# Substitutions in a minibinder against a DUF4145 domain-containing protein

The starting design is a 65-residue minibinder whose second and third helices lie against a largely helical face of its target, a DUF4145 domain-containing protein from Candidatus Berkelbacteria.

Target: MGFWGWLFGVSGHKKIDIDWLEIESRQRQIEALPKQGQLGYKQAIVEYDKLIDGLMKELITGTTFAERLKGLRAKFPKGLYSSLWKAHIKRNELVHDSGSYVADWELMDFMRSYRDSVSFLRSLSIR

Starting design: LSGMTNDELFALAMRLVAERRQRVREAGGDPDKLESLSNAEDFAEAAHDDGNSSDLEFIIRRLAQ

The predicted pose of the binder on its target:
Amino acid sequence: MGFWGWLFGVSGHKKIDIDWLEIESRQRQIEALPKQGQLGYKQAIVEYDKLIDGLMKELITGTTFAERLKGLRAKFPKGLYSSLWKAHIKRNELVHDSGSYVADWELMDFMRSYRDSVSFLRSLSIR
Amino acid sequence: LSGMTNDELFALAMRLVAERRQRVREAGGDPDKLESLSNAEDFAEAAHDDGNSSDLEFIIRRLAQ
Repeated sequence: MGFWGWLFGVSGHKKIDIDWLEIESRQRQIEALPKQGQLGYKQAIVEYDKLIDGLMKELITGTTFAERLKGLRAKFPKGLYSSLWKAHIKRNELVHDSGSYVADWELMDFMRSYRDSVSFLRSLSIR
Repeated sequence: LSGMTNDELFALAMRLVAERRQRVREAGGDPDKLESLSNAEDFAEAAHDDGNSSDLEFIIRRLAQ
């Protein structure tokens, strides 16, 4: 019986088995990327988005980032939900061949949104 | 975007998405395969439900580009 099955009394729920030491190590690697300038900014956003997507895959069903995020909307603080969506929208712009730019203030806001989202998702997964 | 209500901003956002879907079809593409359009709809719907006109303005500006 997984965490969600225990919490809601539902047999057959997906087991939540996240190695938070590994997640923290990955976060440190991502947080170091901006030292590399604009390419590091873009890479940090892409990699953080991937980390969040991986965490959500362990917490809820869905075939896309958007589907999983919508499924968690009721649990997310409204401000954080909005901020994470904006970061994801920017991430999608960066992966298209549009030549998007990331300003320093944008990077700081997006990194904060991703960081707070990891902390929030951890709070959902424990006990 | 000055002077528009939350409902008017939402209607504009959804109209802009619909226009982009139509342009994709006219170019021979499948708009249902473009995650960016469904993401814009999902974001706008949540912003509308929350009464967040600032978020509606955010997505409108990106859709108008």

Binder F43 rests against target W85, K86 and I89, while binder aspartates pair with target K70, R73, K78 and K86. All structures and binding effects described here are computed, not measured. Each variant is built on the template, the best design so far, and compared with it. Residues belong to the binder unless identified as the target's.

## F58→A

F58, on helix 3, lies against target K86. Predicted binding deteriorates sharply with alanine. A58 makes no lasting contact, and D50 loses its salt bridges, suggesting that the ring helps seat the wider interface.

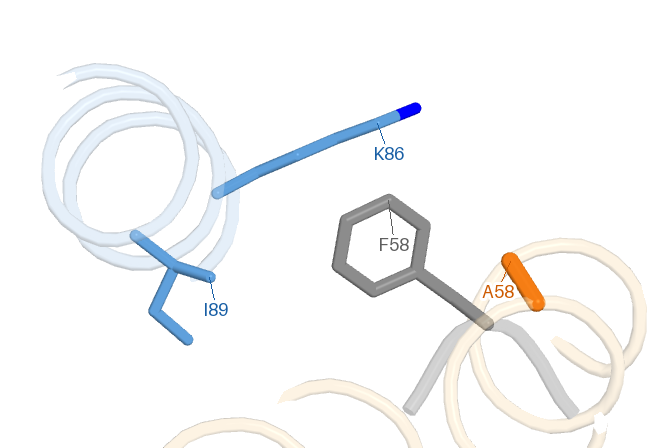
F58→A beside target K86 and I89, with the old side chain gray, the new one orange and target residues blue. In every panel, a dashed line is a polar contact in that particular model; some don't hold up in repeat predictions, and the text doesn't count them.

## D42→Q, A46→D and D55→Y

D42 pairs with target K70, the A46 backbone hydrogen-bonds to target R73, and D55 engages target S82 and K86. Computed affinity decreases greatly. The variant cannot be placed reliably on the target, so contacts offer no explanation.

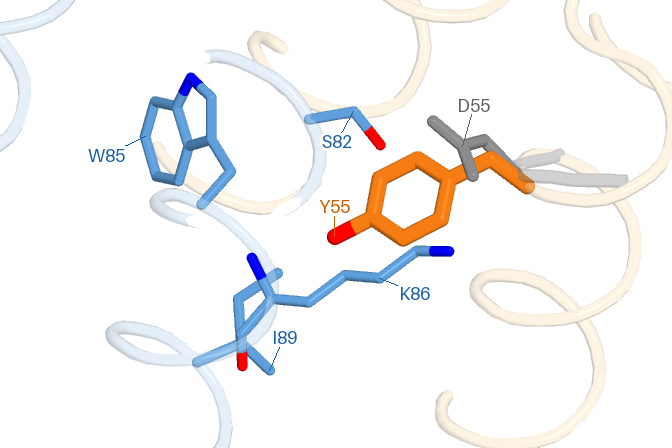
D55→Y, laid onto the earlier design's pose, with target S82, W85, K86 and I89.

## F58→W

The phenyl ring of F58 touches target K86. Tryptophan is predicted to leave the binder better able to bind. W58 keeps that contact and also reaches target I89, so its larger ring probably buries more nonpolar surface. This variant becomes the template.

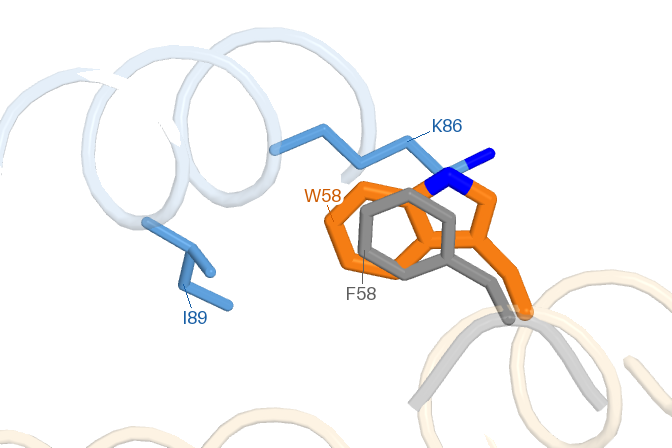
F58→W with target K86 and I89.

## S36→A, A40→F and A46→D

On helix 2, S36 and A40 have no consistent partner, while the A46 backbone bonds to target R73. Together the substitutions shift modelled binding favorably, and all are carried forward with W58.

A36 meets target N92, F40 covers target I89, and D46 forms a salt bridge with target R73 and a hydrogen bond with target Y81. K33 and N39 gain contacts with target H96 and H88, respectively, while D49 loses its salt bridge. Both nonpolar burial and charge pairing may help, but their contributions cannot be separated.

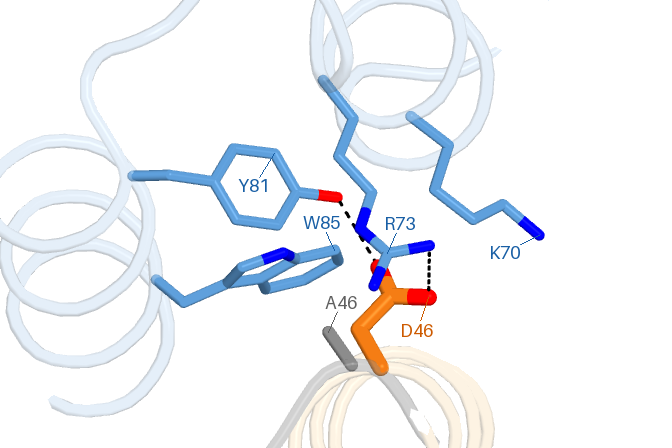
A46→D with target K70, R73, Y81 and W85.

## K33→Y, F40→Y and D42→E

K33 touches target H96, F40 covers target I89, and D42 lies against target K70 and W85. The combination is predicted to weaken the interaction severely. Those contacts survive, and the tyrosines add hydrogen bonds to target E93 and the backbone of target H96. However, A36 leaves target N92 and N39 loses its bond to target H88, perhaps because the larger side chains displace helix 2.

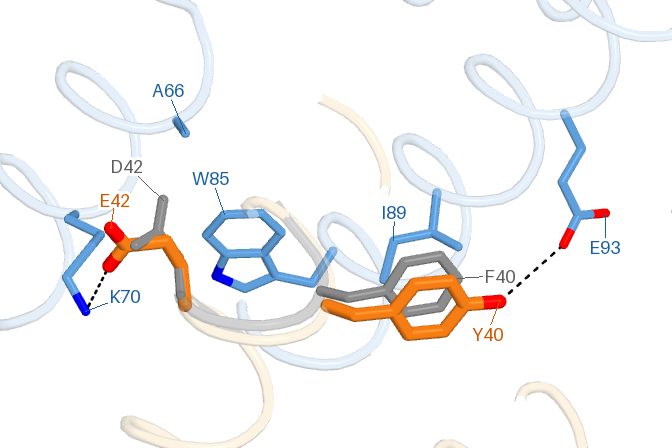
D42→E and F40→Y with target K70, W85, I89 and E93.

## D32→N, E35→N and W58→Q

D32 and E35 only graze target H96 and T64, whereas W58 spans target K86 and I89. Predicted binding deteriorates markedly. N32 settles against target H96, but Q58 no longer reaches target I89. Losing the ring is a plausible cause, consistent with F58→A, although it is not isolated here.

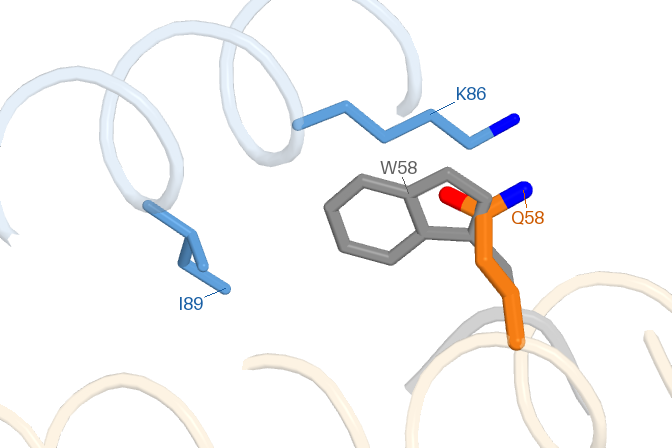
W58→Q with target K86 and I89.

## F43→Y

F43 sits among target S82, W85, K86 and I89. Computed affinity decreases steeply with tyrosine. Y43 hydrogen-bonds to target S82 but loses target I89, suggesting that accommodating the hydroxyl draws the ring out of its nonpolar seat.

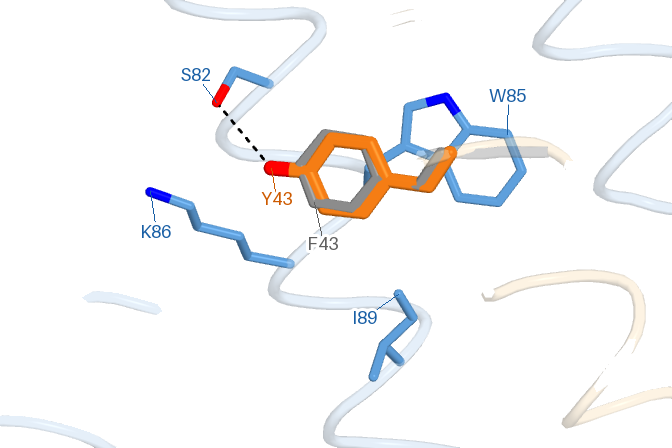
F43→Y with target S82, W85, K86 and I89.

## E35→K, D42→Y and D55→E

E35 skims target T64, D42 pairs with target K70, and D55 bonds to target S82 and K86. The variant is expected to be far less able to bind. Y42 adds contact with target A66 but cannot form a salt bridge, and E55 keeps its charge pair without the hydrogen bond. The added packing apparently fails to replace these polar interactions.

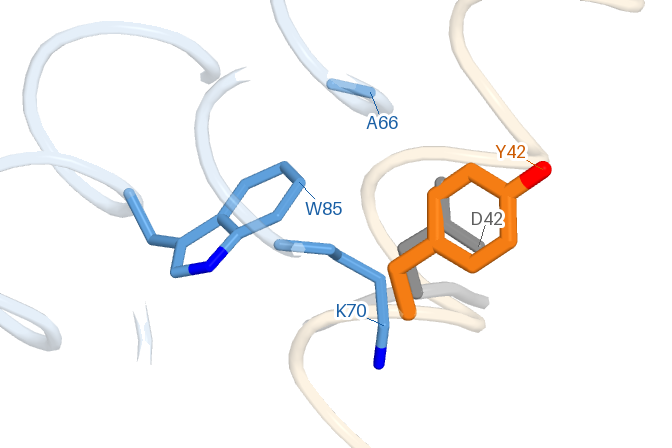
D42→Y with target A66, K70 and W85.

## D42→A, N52→S and I59→V

D42 contacts target K70 and W85, while loop residue N52 and helix 3 residue I59 have no lasting target contact. The substitutions shift modelled binding very unfavorably. A42 retains only target W85, and D46 picks up the pairing with target K70. The missing carboxylate may be responsible, though S52 and V59 could affect the binder's own structure.

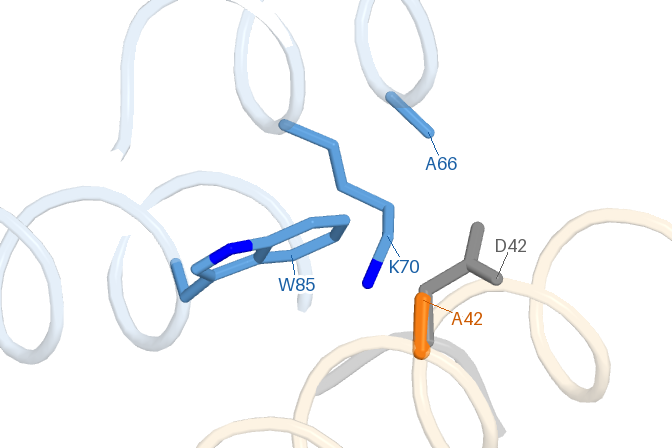
D42→A with target A66, K70 and W85.

## E35→D, D42→E and D46→A

E35 lies at the edge near target T64, D42 pairs with target K70, and D46 bonds to target R73 and Y81. This set is predicted to weaken the interaction greatly. E42 preserves its salt bridge, but A46 lacks the side-chain bonds of aspartate, and D49 resumes pairing with target R73. That is consistent with a role for D46, without excluding a cost from the other substitutions.

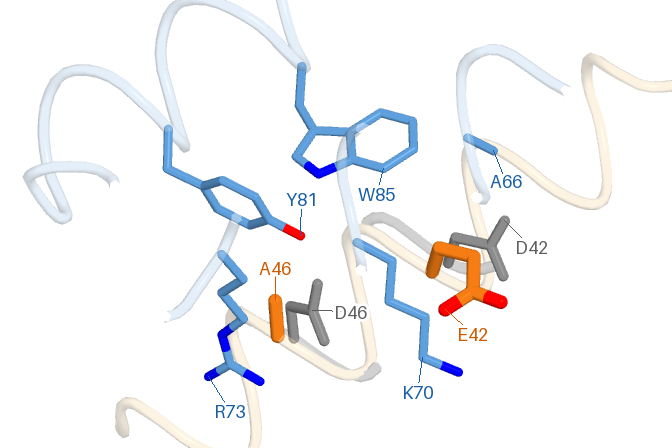
D46→A and D42→E with target K70, R73, Y81 and W85.

## K33→N, A36→T and D46→K

K33 touches target H96, A36 meets target N92, and D46 engages target R73 and Y81. Predicted binding deteriorates severely. N33 loses contact, T36 keeps it, and K46 touches the same partners without the polar bonds. D50 also loses its salt bridge to target K78. A positive charge probably suits this basic patch poorly.

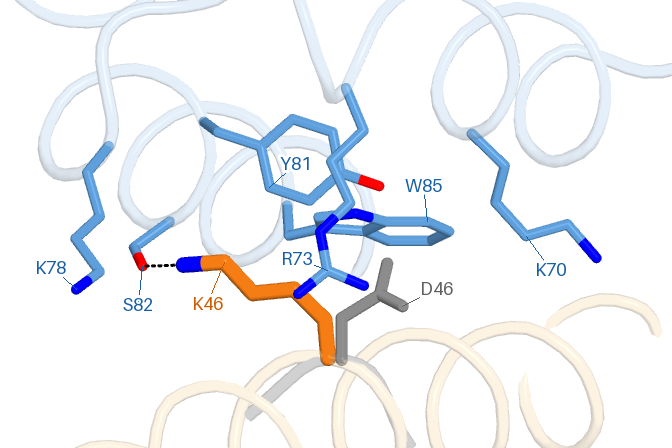
D46→K with target K70, R73, K78 and Y81.

## D55→Y

D55, on helix 3, hydrogen-bonds to target S82 and forms a salt bridge with target K86. Computed affinity decreases sharply with tyrosine. Y55 leans on both residues but makes neither bond, so a bulky neutral ring appears a poor replacement for the compact acid.

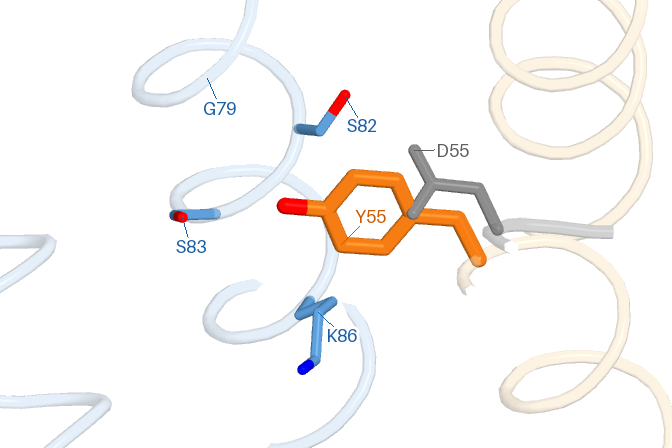
D55→Y with target G79, S82, S83 and K86.

## R62→H

R62 pairs with target E93 while lying near the like charge of target K90. Histidine is expected to leave the binder much less able to bind. The shorter H62 hardly reaches either residue, suggesting that the salt bridge is worth more than any relief from repulsion.

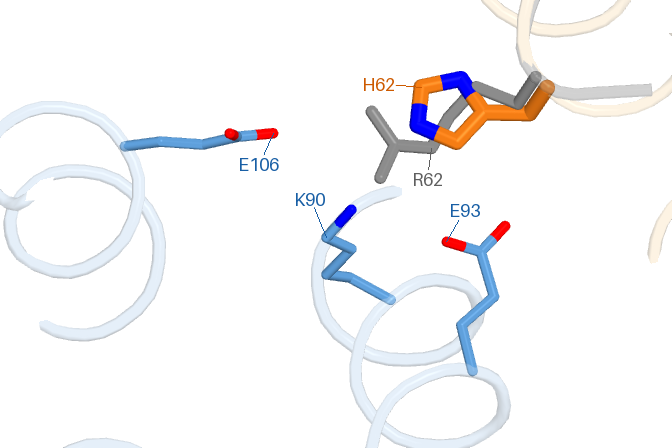
R62→H with target K90, E93 and E106.

## F43→A

The F43 ring contacts target S82, W85, K86 and I89. Alanine causes a large unfavorable shift in modelled binding. A43 touches only target W85, probably leaving a gap in the middle of the interface.

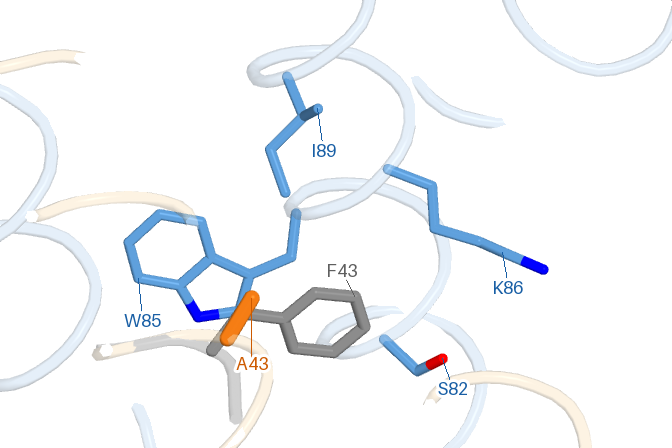
F43→A with target S82, W85, K86 and I89.

## N39→Q, F43→I and D55→S

N39 rests on target W85 and bonds to target H88, F43 occupies the central site, and D55 engages target S82 and K86. The combination is predicted to weaken the interaction drastically. No dependable arrangement of the complex emerges, so the structural cause is unresolved.

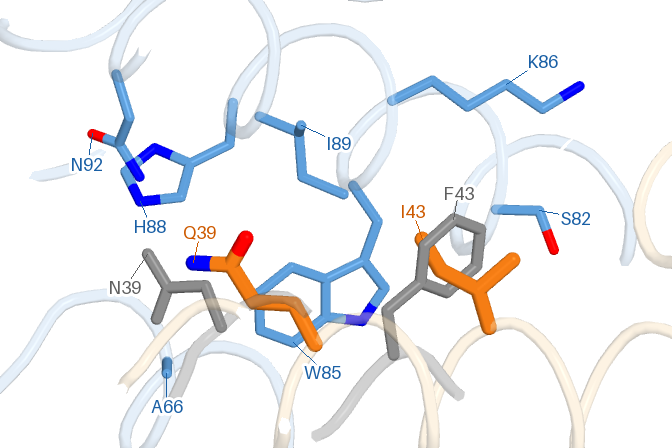
N39→Q and F43→I with target W85, K86, H88 and I89.

## A36→L

The methyl group of A36 meets target N92. Predicted binding deteriorates with leucine. L36 also reaches target E93, but K33 loses target H96. A larger nonpolar group may fit awkwardly on this polar edge.

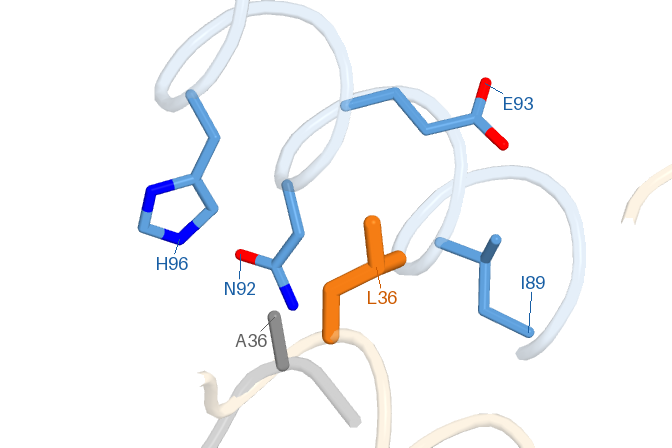
A36→L with target I89, N92, E93 and H96.

## D32→Q

D32 makes only glancing contact with target H96. Computed affinity is roughly maintained with glutamine, and the template is unchanged. Q32 lies against that histidine and gains a backbone hydrogen bond with it, but these peripheral contacts seem to add little.

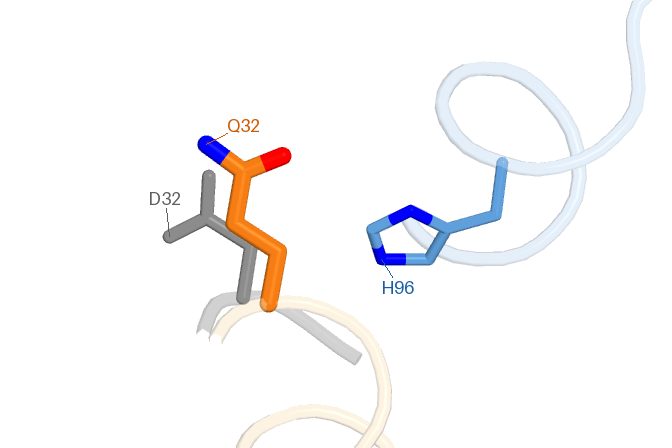
D32→Q with target H96.

## D32→Q, K33→N and E35→Q

D32 brushes target H96, K33 rests against it, and E35 grazes target T64. The variant is expected to be far less able to bind. N33 hydrogen-bonds to target H96, but neither glutamine holds a contact, and the links to target N92 and H88 disappear. Since D32→Q alone is about neutral, the cost probably comes from the other substitutions or the combination.

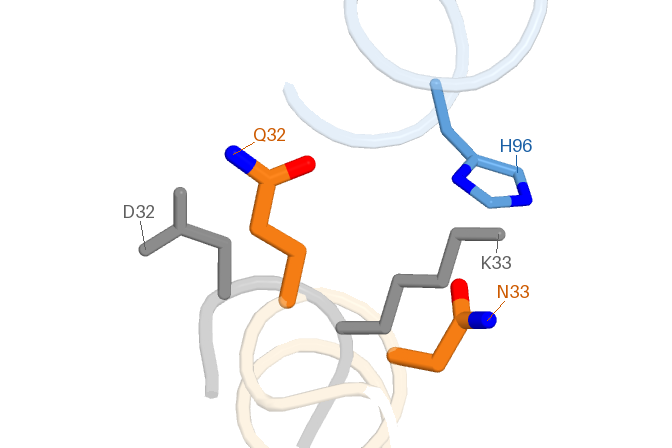
K33→N and D32→Q with target H96.

## D55→A

D55 bonds to target S82 and K86. Alanine shifts modelled binding unfavorably. A55 keeps only a faint contact with target S82. The loss is milder than with tyrosine, suggesting that removing the carboxylate carries a cost and that added bulk compounds it.

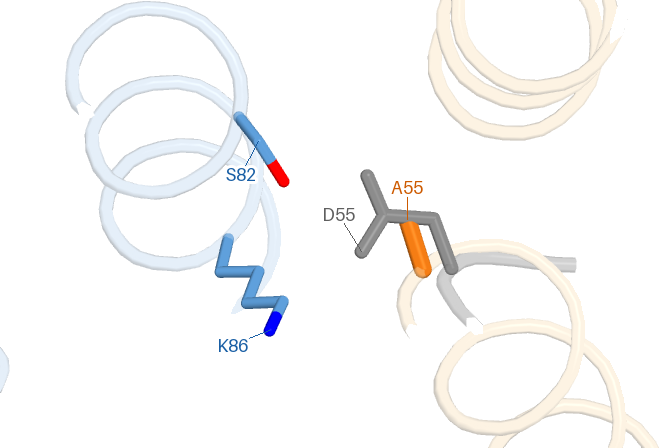
D55→A with target S82 and K86.

## The final design: S36→A, A40→F, A46→D and F58→W

The best design overall carries these substitutions and is predicted to bind far better than the starting design, with a confidently modelled interface.

Final design: LSGMTNDELFALAMRLVAERRQRVREAGGDPDKLEALSNFEDFAEDAHDDGNSSDLEWIIRRLAQ

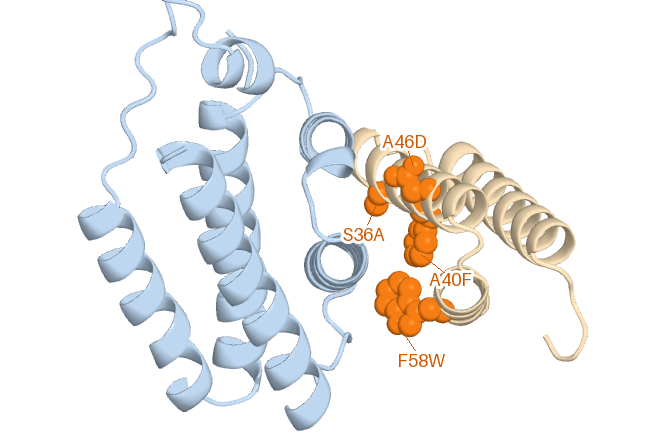
The final complex, with the target pale blue, the binder pale orange and side chains that differ from the start as orange spheres.

## What this target wants from a binder

The predictions favor an aromatic cluster over target W85, K86 and I89. Single substitutions support phenylalanine over tyrosine or alanine at binder position 43, and tryptophan over phenylalanine or alanine at 58. F40 extends this cluster, although its support comes only from a combined variant.

Around the cluster, they favor complementary charges: D55 for target K86 and R62 for target E93, each tested alone, and less directly D42, D46 and D50 for target K70, R73 and K78. A small residue at 36 suits the edge beside target N92.

The predictions argue against shrinking the central rings, adding a hydroxyl at 43, removing interface acids or placing a positive charge near target R73. Extra hydrogen bonds alone are a poor guide, since several variants gain them while losing predicted affinity.